Minibinder design against a Virgibacillus SLAP domain protein

The target is a SLAP domain-containing protein from Virgibacillus, possibly a single domain of the full protein.

Target sequence: MKQKLQFEPAWDKTISKRDRREIEQTFDSLISLPKSGIHFSLLRQAKNYQNSLLLTVLIHNRNSEPFVFDNPVLQYRMDDLIFARHAFVFSYTIPKKTSLPWTFIFPAGTYTEQATRLQGKLEIAARLA

The starting binder has 63 residues: MKFTKEEIKILKSPAFWKWLEKVGPKNRKLPLLLNLLYSAASKETKEKVMKEFIKEYKKDIKK

The site combines a helical stretch of the target, running from about Ala10 to Glu22, with strands bearing Arg44, Thr103 and their neighbours. The binder faces it with its third and fourth helices and the loop between them. Every structure and binding outcome here is computed, with no experimental measurement behind it. Replacements always refer to the binder, and each design is made from and compared with the incumbent, the best design so far.

In Asn35Tyr/Tyr38Gln/Ala40Ile, the original Asn35 lies against target Trp102 and Thr103 and hydrogen-bonds to the Thr103 backbone. Tyr38 rests on target Thr103 and Ile105, while Ala40 only grazes the target. Predicted annotation: strongly affinity-reducing. No reliable complex emerges, and the three replacements cannot be judged separately.

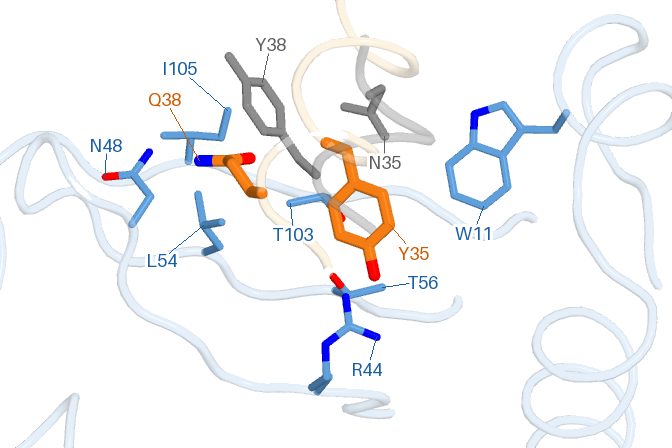
Asn35Tyr and Tyr38Gln overlaid on the earlier pose near target Trp11, Thr103 and Ile105, with old side chains gray, new ones orange and target residues blue. The close-ups each come from a single predicted structure, whose polar contacts are dashed; only those that persist from model to model count as bonds in the text.

Asn35Ser changes that asparagine alone. It seems from the modelling that this variant binds far less strongly than the incumbent. Its placement is uncertain, possibly because the shorter serine fills the space beside target Trp102 and Thr103 less well.

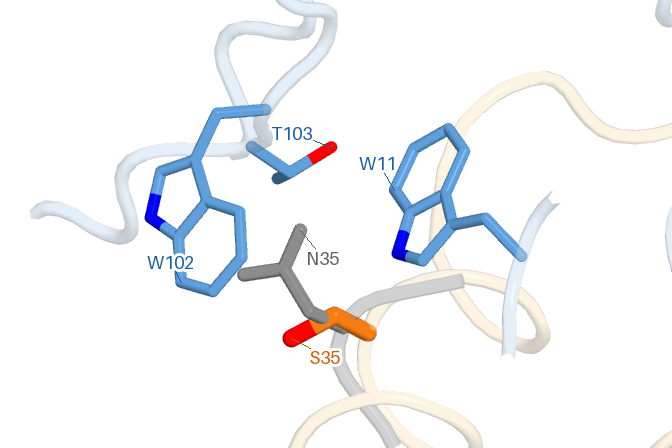
Asn35Ser overlaid on the earlier pose, with target Trp11, Trp102 and Thr103.

Ser39His/Ala41Glu/Ser42Asp alters the end of helix 3 and the loop. Ser39 touches target Trp11 and hydrogen-bonds to Thr103 and, through a backbone bond, Arg44. Ala41 bonds to target Asp19, and Ser42 to Ser16 and Asp19. The set is expected to weaken binding greatly. No pose is dependable; histidine may crowd its site, and target Asp19 and Glu22 may repel the new acids.

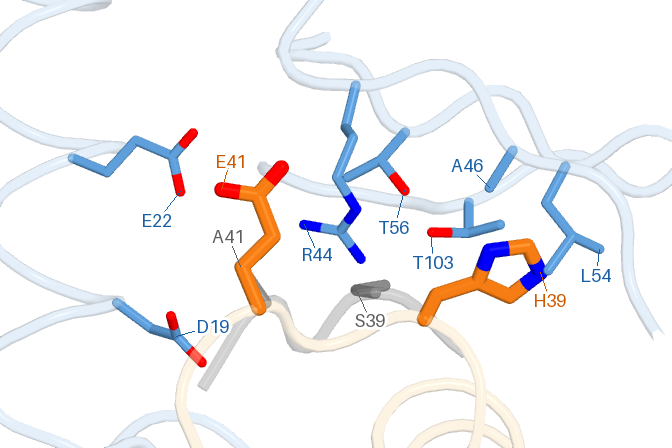
Ser39His and Ala41Glu overlaid on the earlier pose, with target Asp19, Glu22, Arg44 and Thr103.

Leu36Phe/Ser42Ala replaces the leucine nestled against target Trp11, Thr14 and Ile15, along with the loop serine. Predicted annotation: strongly affinity-reducing. The complex is unresolved. The ring may be too bulky, and alanine lacks a hydroxyl for target Ser16 and Asp19.

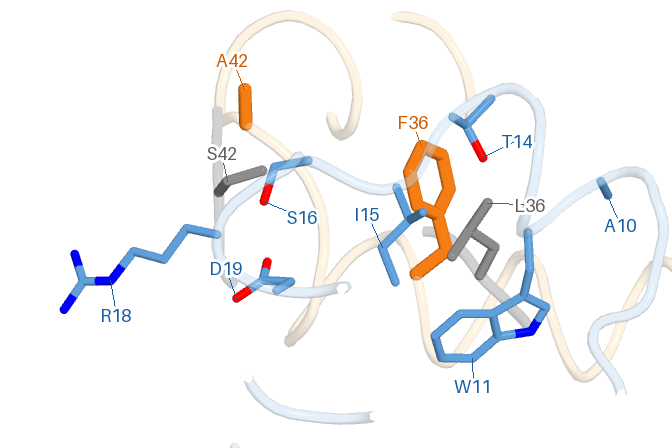
Leu36Phe and Ser42Ala with target Trp11, Thr14, Ile15, Ser16 and Asp19.

Ser39Ile/Ala41Lys/Lys48His revisits positions 39 and 41 and changes a lysine lying on target Thr14. The variant appears, by prediction, to bind much less strongly than the incumbent. It has no credible placement. One suspect is isoleucine, which is larger than serine and has no hydroxyl to offer target Thr103.

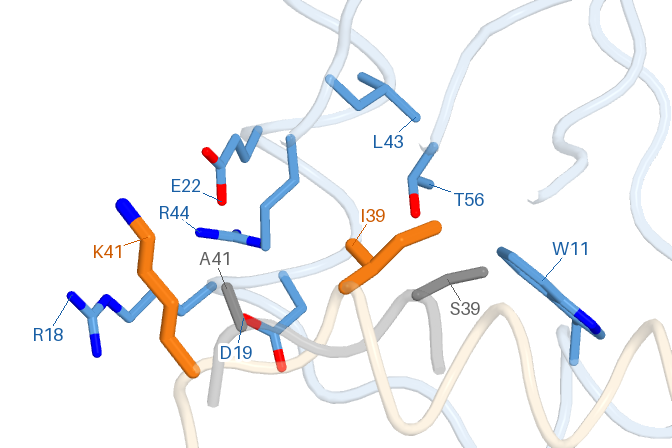
Ser39Ile and Ala41Lys with target Trp11, Asp19, Glu22 and Arg44.

Asn35Tyr/Ser39Asp/Ser42Thr changes both residues that hydrogen-bond to target Thr103, plus the serine beside Asp19. It is expected to weaken binding sharply. The pose is unreliable, perhaps because both links to the strand are disturbed together.

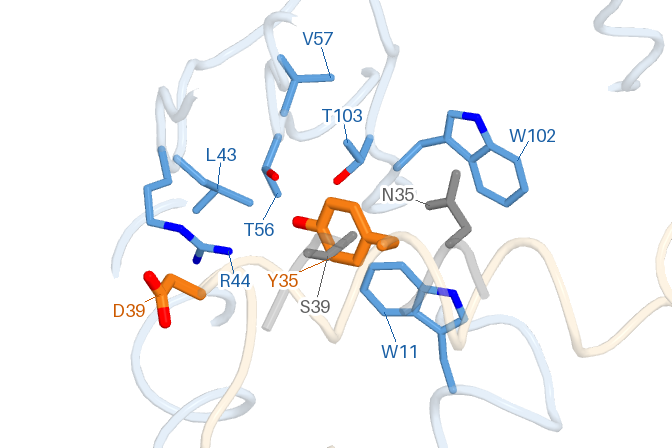
Asn35Tyr and Ser39Asp overlaid on the earlier pose, with target Trp11, Arg44, Trp102 and Thr103.

In Leu32Asn/Glu44Ser/Thr45Lys, the outgoing Leu32 contacts target Glu8, Ala10 and Trp102, with a backbone bond to Trp11. Glu44 touches target Ser16, and Thr45 sits on Ile15 while hydrogen-bonding to Ser16 and Asp19. Predicted annotation: strongly affinity-reducing. No trustworthy complex forms. A long lysine probably cannot reproduce threonine's short-range bonds, though it is not tested alone.

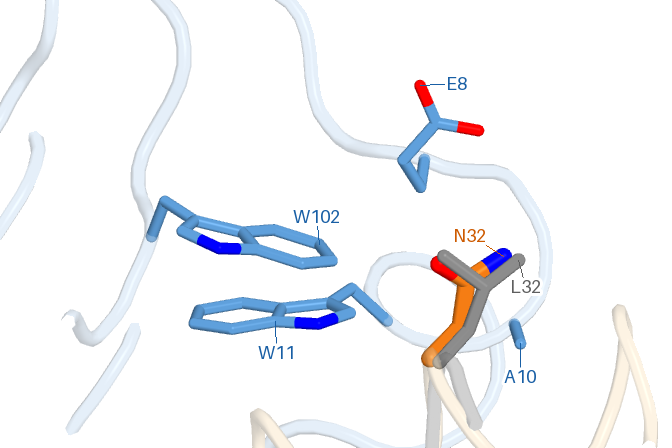
Leu32Asn overlaid on the earlier pose, with target Glu8, Ala10, Trp11 and Trp102.

Asn35Leu/Tyr38Phe/Ser39Gln replaces three residues that contact target Thr103. The modelled variant seems to bind far less strongly than the incumbent. Its position is undetermined, plausibly because leucine cannot make a side-chain hydrogen bond and glutamine needs more room than serine.

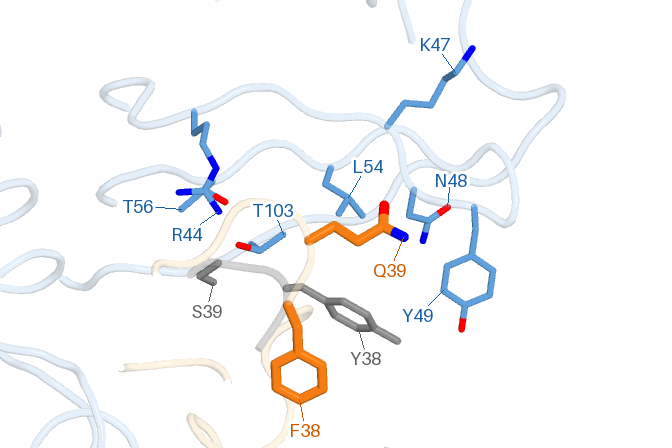
Tyr38Phe and Ser39Gln overlaid on the earlier pose, with target Arg44, Leu54, Thr56 and Thr103.

Leu32Ser/Ser42Thr/Lys48Arg changes the residues by target Trp102, Asp19 and Thr14, respectively. It is expected to improve binding, and becomes the incumbent. Ser32 gives up the leucine's packing but retains the backbone bond to target Trp11. Thr42 keeps the serine's hydrogen bonds and adds packing on target Arg18 and Asp19, while Arg48 gains bonds to the target backbone at Lys13 and Thr14. Arginine suits the exposed carbonyls near a helix end, but the credit belongs to the set: Thr42 was also in an earlier losing combination.

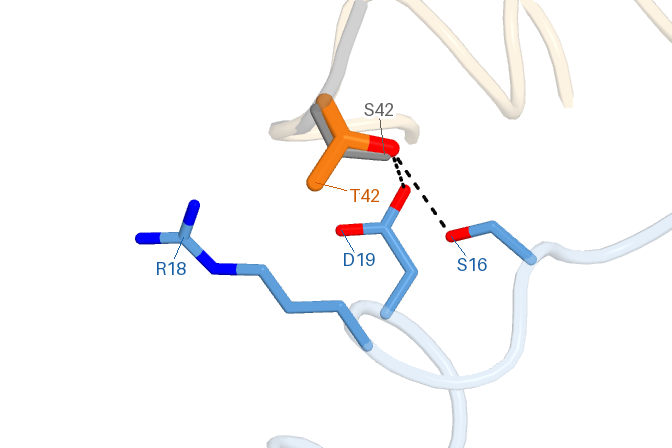
Ser42Thr with target Ser16, Arg18 and Asp19.

Tyr38Asn removes a ring that now rests on target Leu54 and Ile105. Predicted annotation: affinity-enhancing, and the replacement is kept. Asn38 touches only target Leu54, and binder Ser32 picks up a hydrogen bond to target Glu8. The smaller side chain may let the helix settle differently, though the contacts do not fully explain the gain.

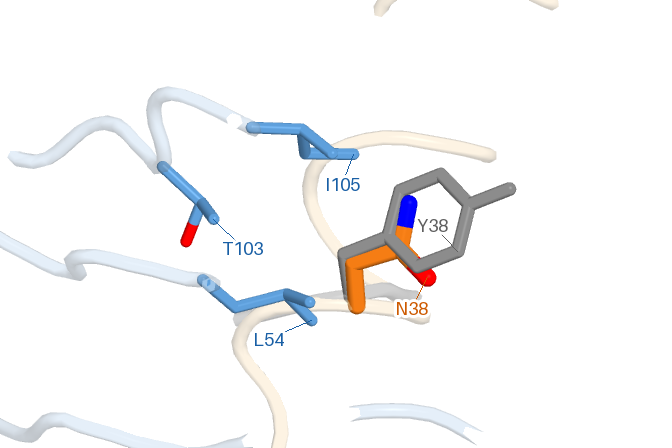
Tyr38Asn with target Leu54, Thr103 and Ile105.

Asn35Ser/Phe53Tyr changes the asparagine on target Trp102 and Thr103 and a helix 4 residue with no lasting target contact. The prediction suggests much weaker binding than the incumbent's. No convincing pose is found, echoing Asn35Ser alone, although Tyr53 may contribute.

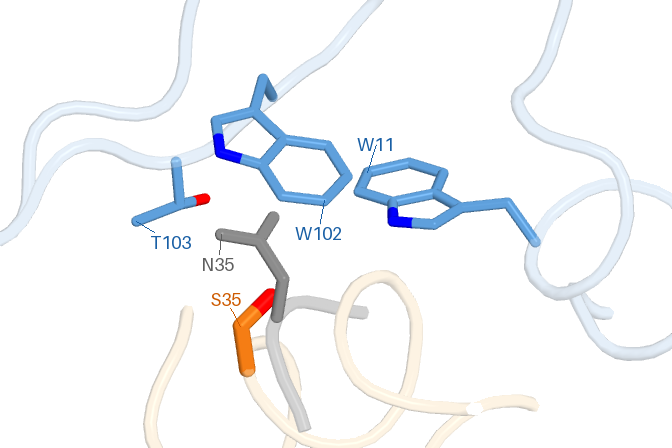
Asn35Ser overlaid on the earlier pose, with target Trp11, Trp102 and Thr103.

Pro31Ile/Ala41Arg replaces a proline that makes no consistent target contact and the alanine with a backbone bond to target Asp19. The pair is expected to improve binding greatly, and becomes the incumbent. Ile31 packs against target Trp102. Arg41 keeps the backbone bond, forms a salt bridge with target Glu22 and lies along target Arg44 despite their shared charge. Binder Asn38 shifts from target Leu54 to Ile105. New hydrophobic contact and charge pairing probably both help, but neither replacement is isolated.

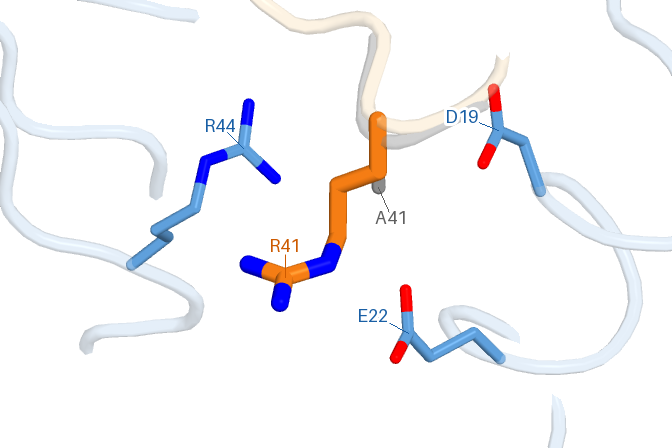
Ala41Arg with target Asp19, Glu22 and Arg44.

In Arg28Val/Ser39Glu/Glu44Gln, the original Arg28 bonds to the target's Ser91 backbone and lies on Tyr92; Ser39 bonds to target Thr103 and Glu44 touches Ser16. Predicted annotation: strongly affinity-reducing. The pose becomes uncertain. Valine lacks arginine's reach, and position 39 may again be overfilled.

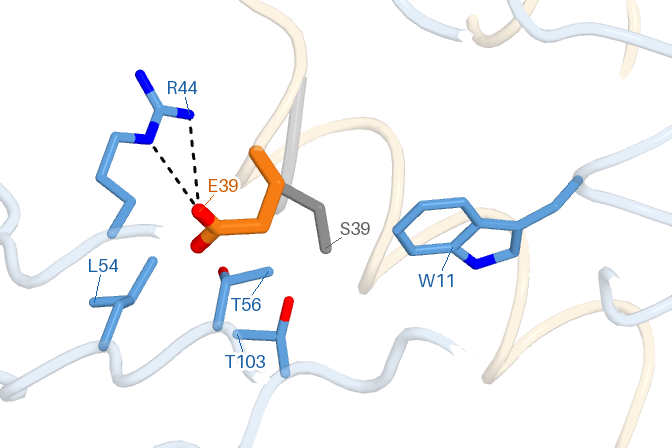
Ser39Glu with target Trp11, Arg44, Thr56 and Thr103.

Asn35Leu/Arg41Leu/Glu44Asn changes the partners of target Thr103, Glu22 and Ser16. This variant seems, in the computation, to bind far less strongly than the incumbent. It cannot be placed reliably, perhaps because the leucines supply neither the side-chain hydrogen bond nor the salt bridge.

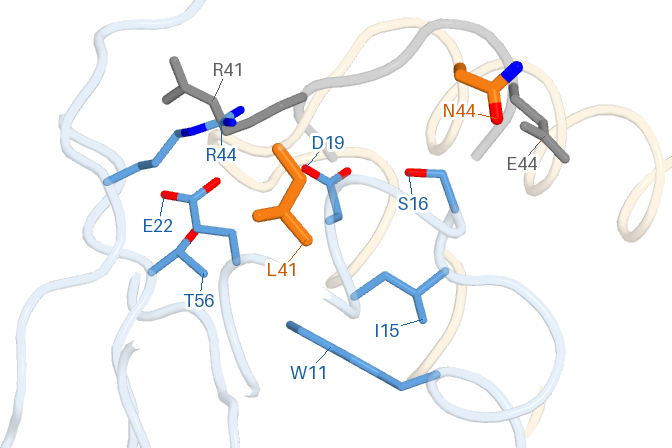
Arg41Leu and Glu44Asn with target Ser16, Asp19, Glu22 and Arg44.

Glu44Arg/Arg48Ala/Glu52Asp alters helix 4, where Glu44 touches target Ser16, Arg48 bonds to the backbone of target Lys13 and Thr14, and Glu52 only brushes those two. It is expected to weaken binding greatly. No dependable complex results; losing the bonds from Arg48 is one plausible cause.

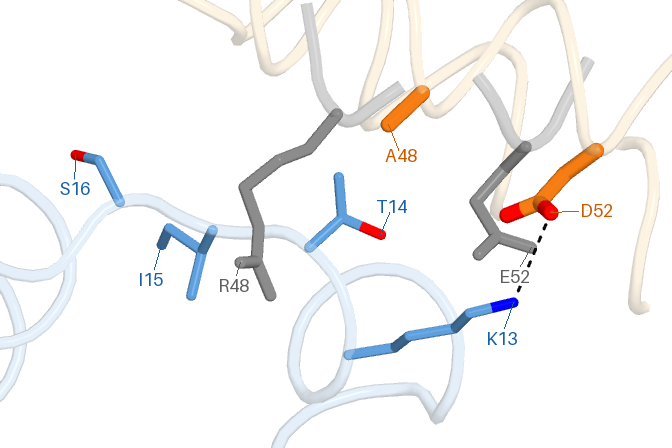
Arg48Ala and Glu52Asp with target Lys13, Thr14, Ile15 and Ser16.

Leu33His/Leu36Met/Arg41Ala replaces the leucine on target Ala10 and Thr14, the leucine on Trp11, Thr14 and Ile15, and the arginine paired with Glu22. Predicted annotation: strongly affinity-reducing. His33 and Met36 retain the leucines' partners, and His33 adds a hydrogen bond to target Thr14. Ala41 keeps only its backbone bond, and Asn38 leaves target Ile105. The missing salt bridge is a likely factor, though the leucines may also fit better than their substitutes.

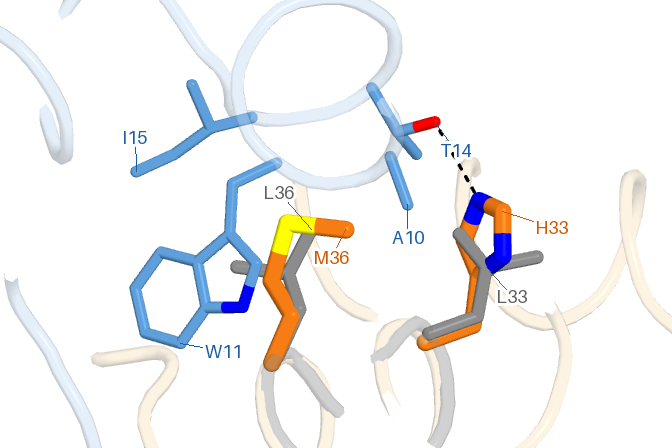
Leu36Met and Leu33His with target Ala10, Trp11, Thr14 and Ile15.

Arg28Ala/Arg41Lys/Arg48Lys replaces the arginines that bond to target Ser91, Glu22, and Lys13 and Thr14. It seems that the variant binds much less strongly than the incumbent, as modelled. Lys41 preserves the salt bridge, but Ala28 loses steady contact and Lys48 makes no bonds to the target backbone. Binder Ser32 and Asn35 gain contacts with target Glu8, and Asn35 with Trp11, while Ile31, Leu33 and Asn35 lose packing on target Trp102, Thr14 and Thr103, respectively. Keeping the charge at 41 and 48 is apparently not enough to hold this interface.

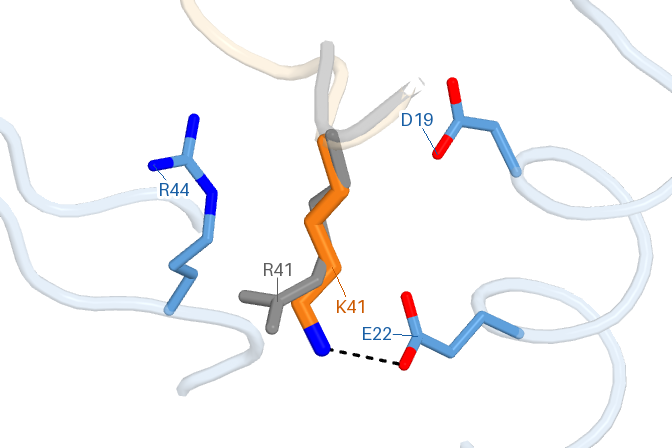
Arg41Lys with target Asp19, Glu22 and Arg44.

Asn35Ser, alone on the current incumbent, again shortens the residue on target Trp102 and Thr103. It is expected to weaken binding, less severely than before. Ser35 touches target Trp11 and Trp102 and still bonds to Thr103, and binder Ser32 and Asn38 gain some packing. However, Ser39 loses its bond to target Thr103 and Thr45 its packing on Ile15. Asparagine may set the spacing that these neighbours need.

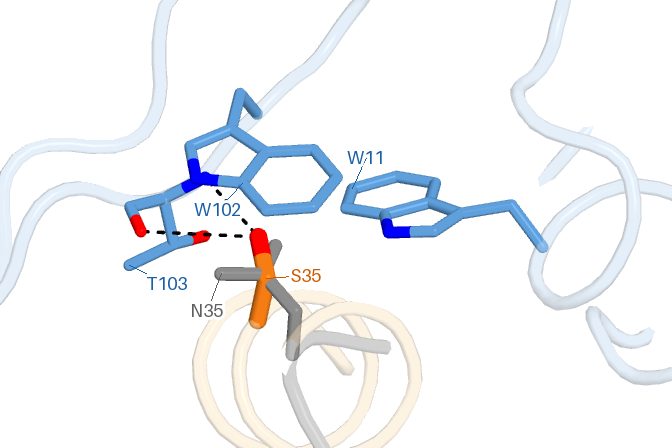
Asn35Ser with target Trp11, Trp102 and Thr103.

The best design overall carries Pro31Ile/Leu32Ser/Tyr38Asn/Ala41Arg/Ser42Thr/Lys48Arg. It has a confidently modelled interface and is predicted to bind far more strongly than the start.

Final sequence: MKFTKEEIKILKSPAFWKWLEKVGPKNRKLISLLNLLNSARTKETKERVMKEFIKEYKKDIKK

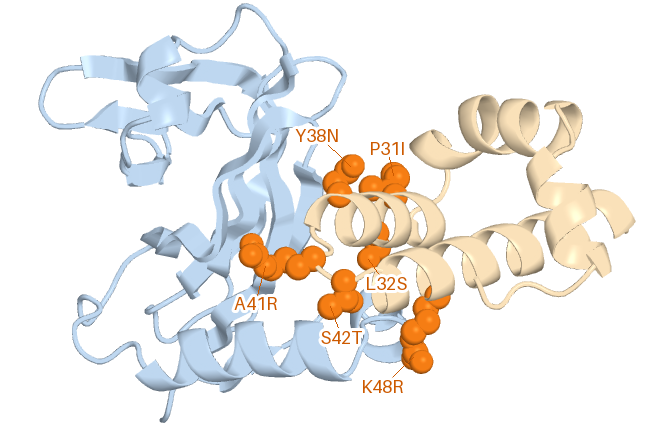
The whole final complex, with the target pale blue, the binder pale orange and side chains that differ from the start as orange spheres.

For this target, the predictions favor a binder with a compact polar centre: Asn35 and Ser39 bonded to target Thr103, and Thr42 and Thr45 bonded to target Ser16 and Asp19. Around it they favor aliphatic side chains, with Ile31 on target Trp102 and Leu33 and Leu36 on the patch formed by target Ala10, Trp11, Thr14 and Ile15. Arginines suit the edges, at 41 for target Glu22 and at 28 and 48 for the target backbone. Asparagine is preferred to tyrosine at 38, and a small serine is accommodated at 32.

The predictions disfavor shortening Asn35 to serine, which loses in both tests on its own. Anything larger than serine at 39, acids in the loop facing target Asp19, and loss of the edge arginines also look best avoided, though that evidence comes only from combined replacements.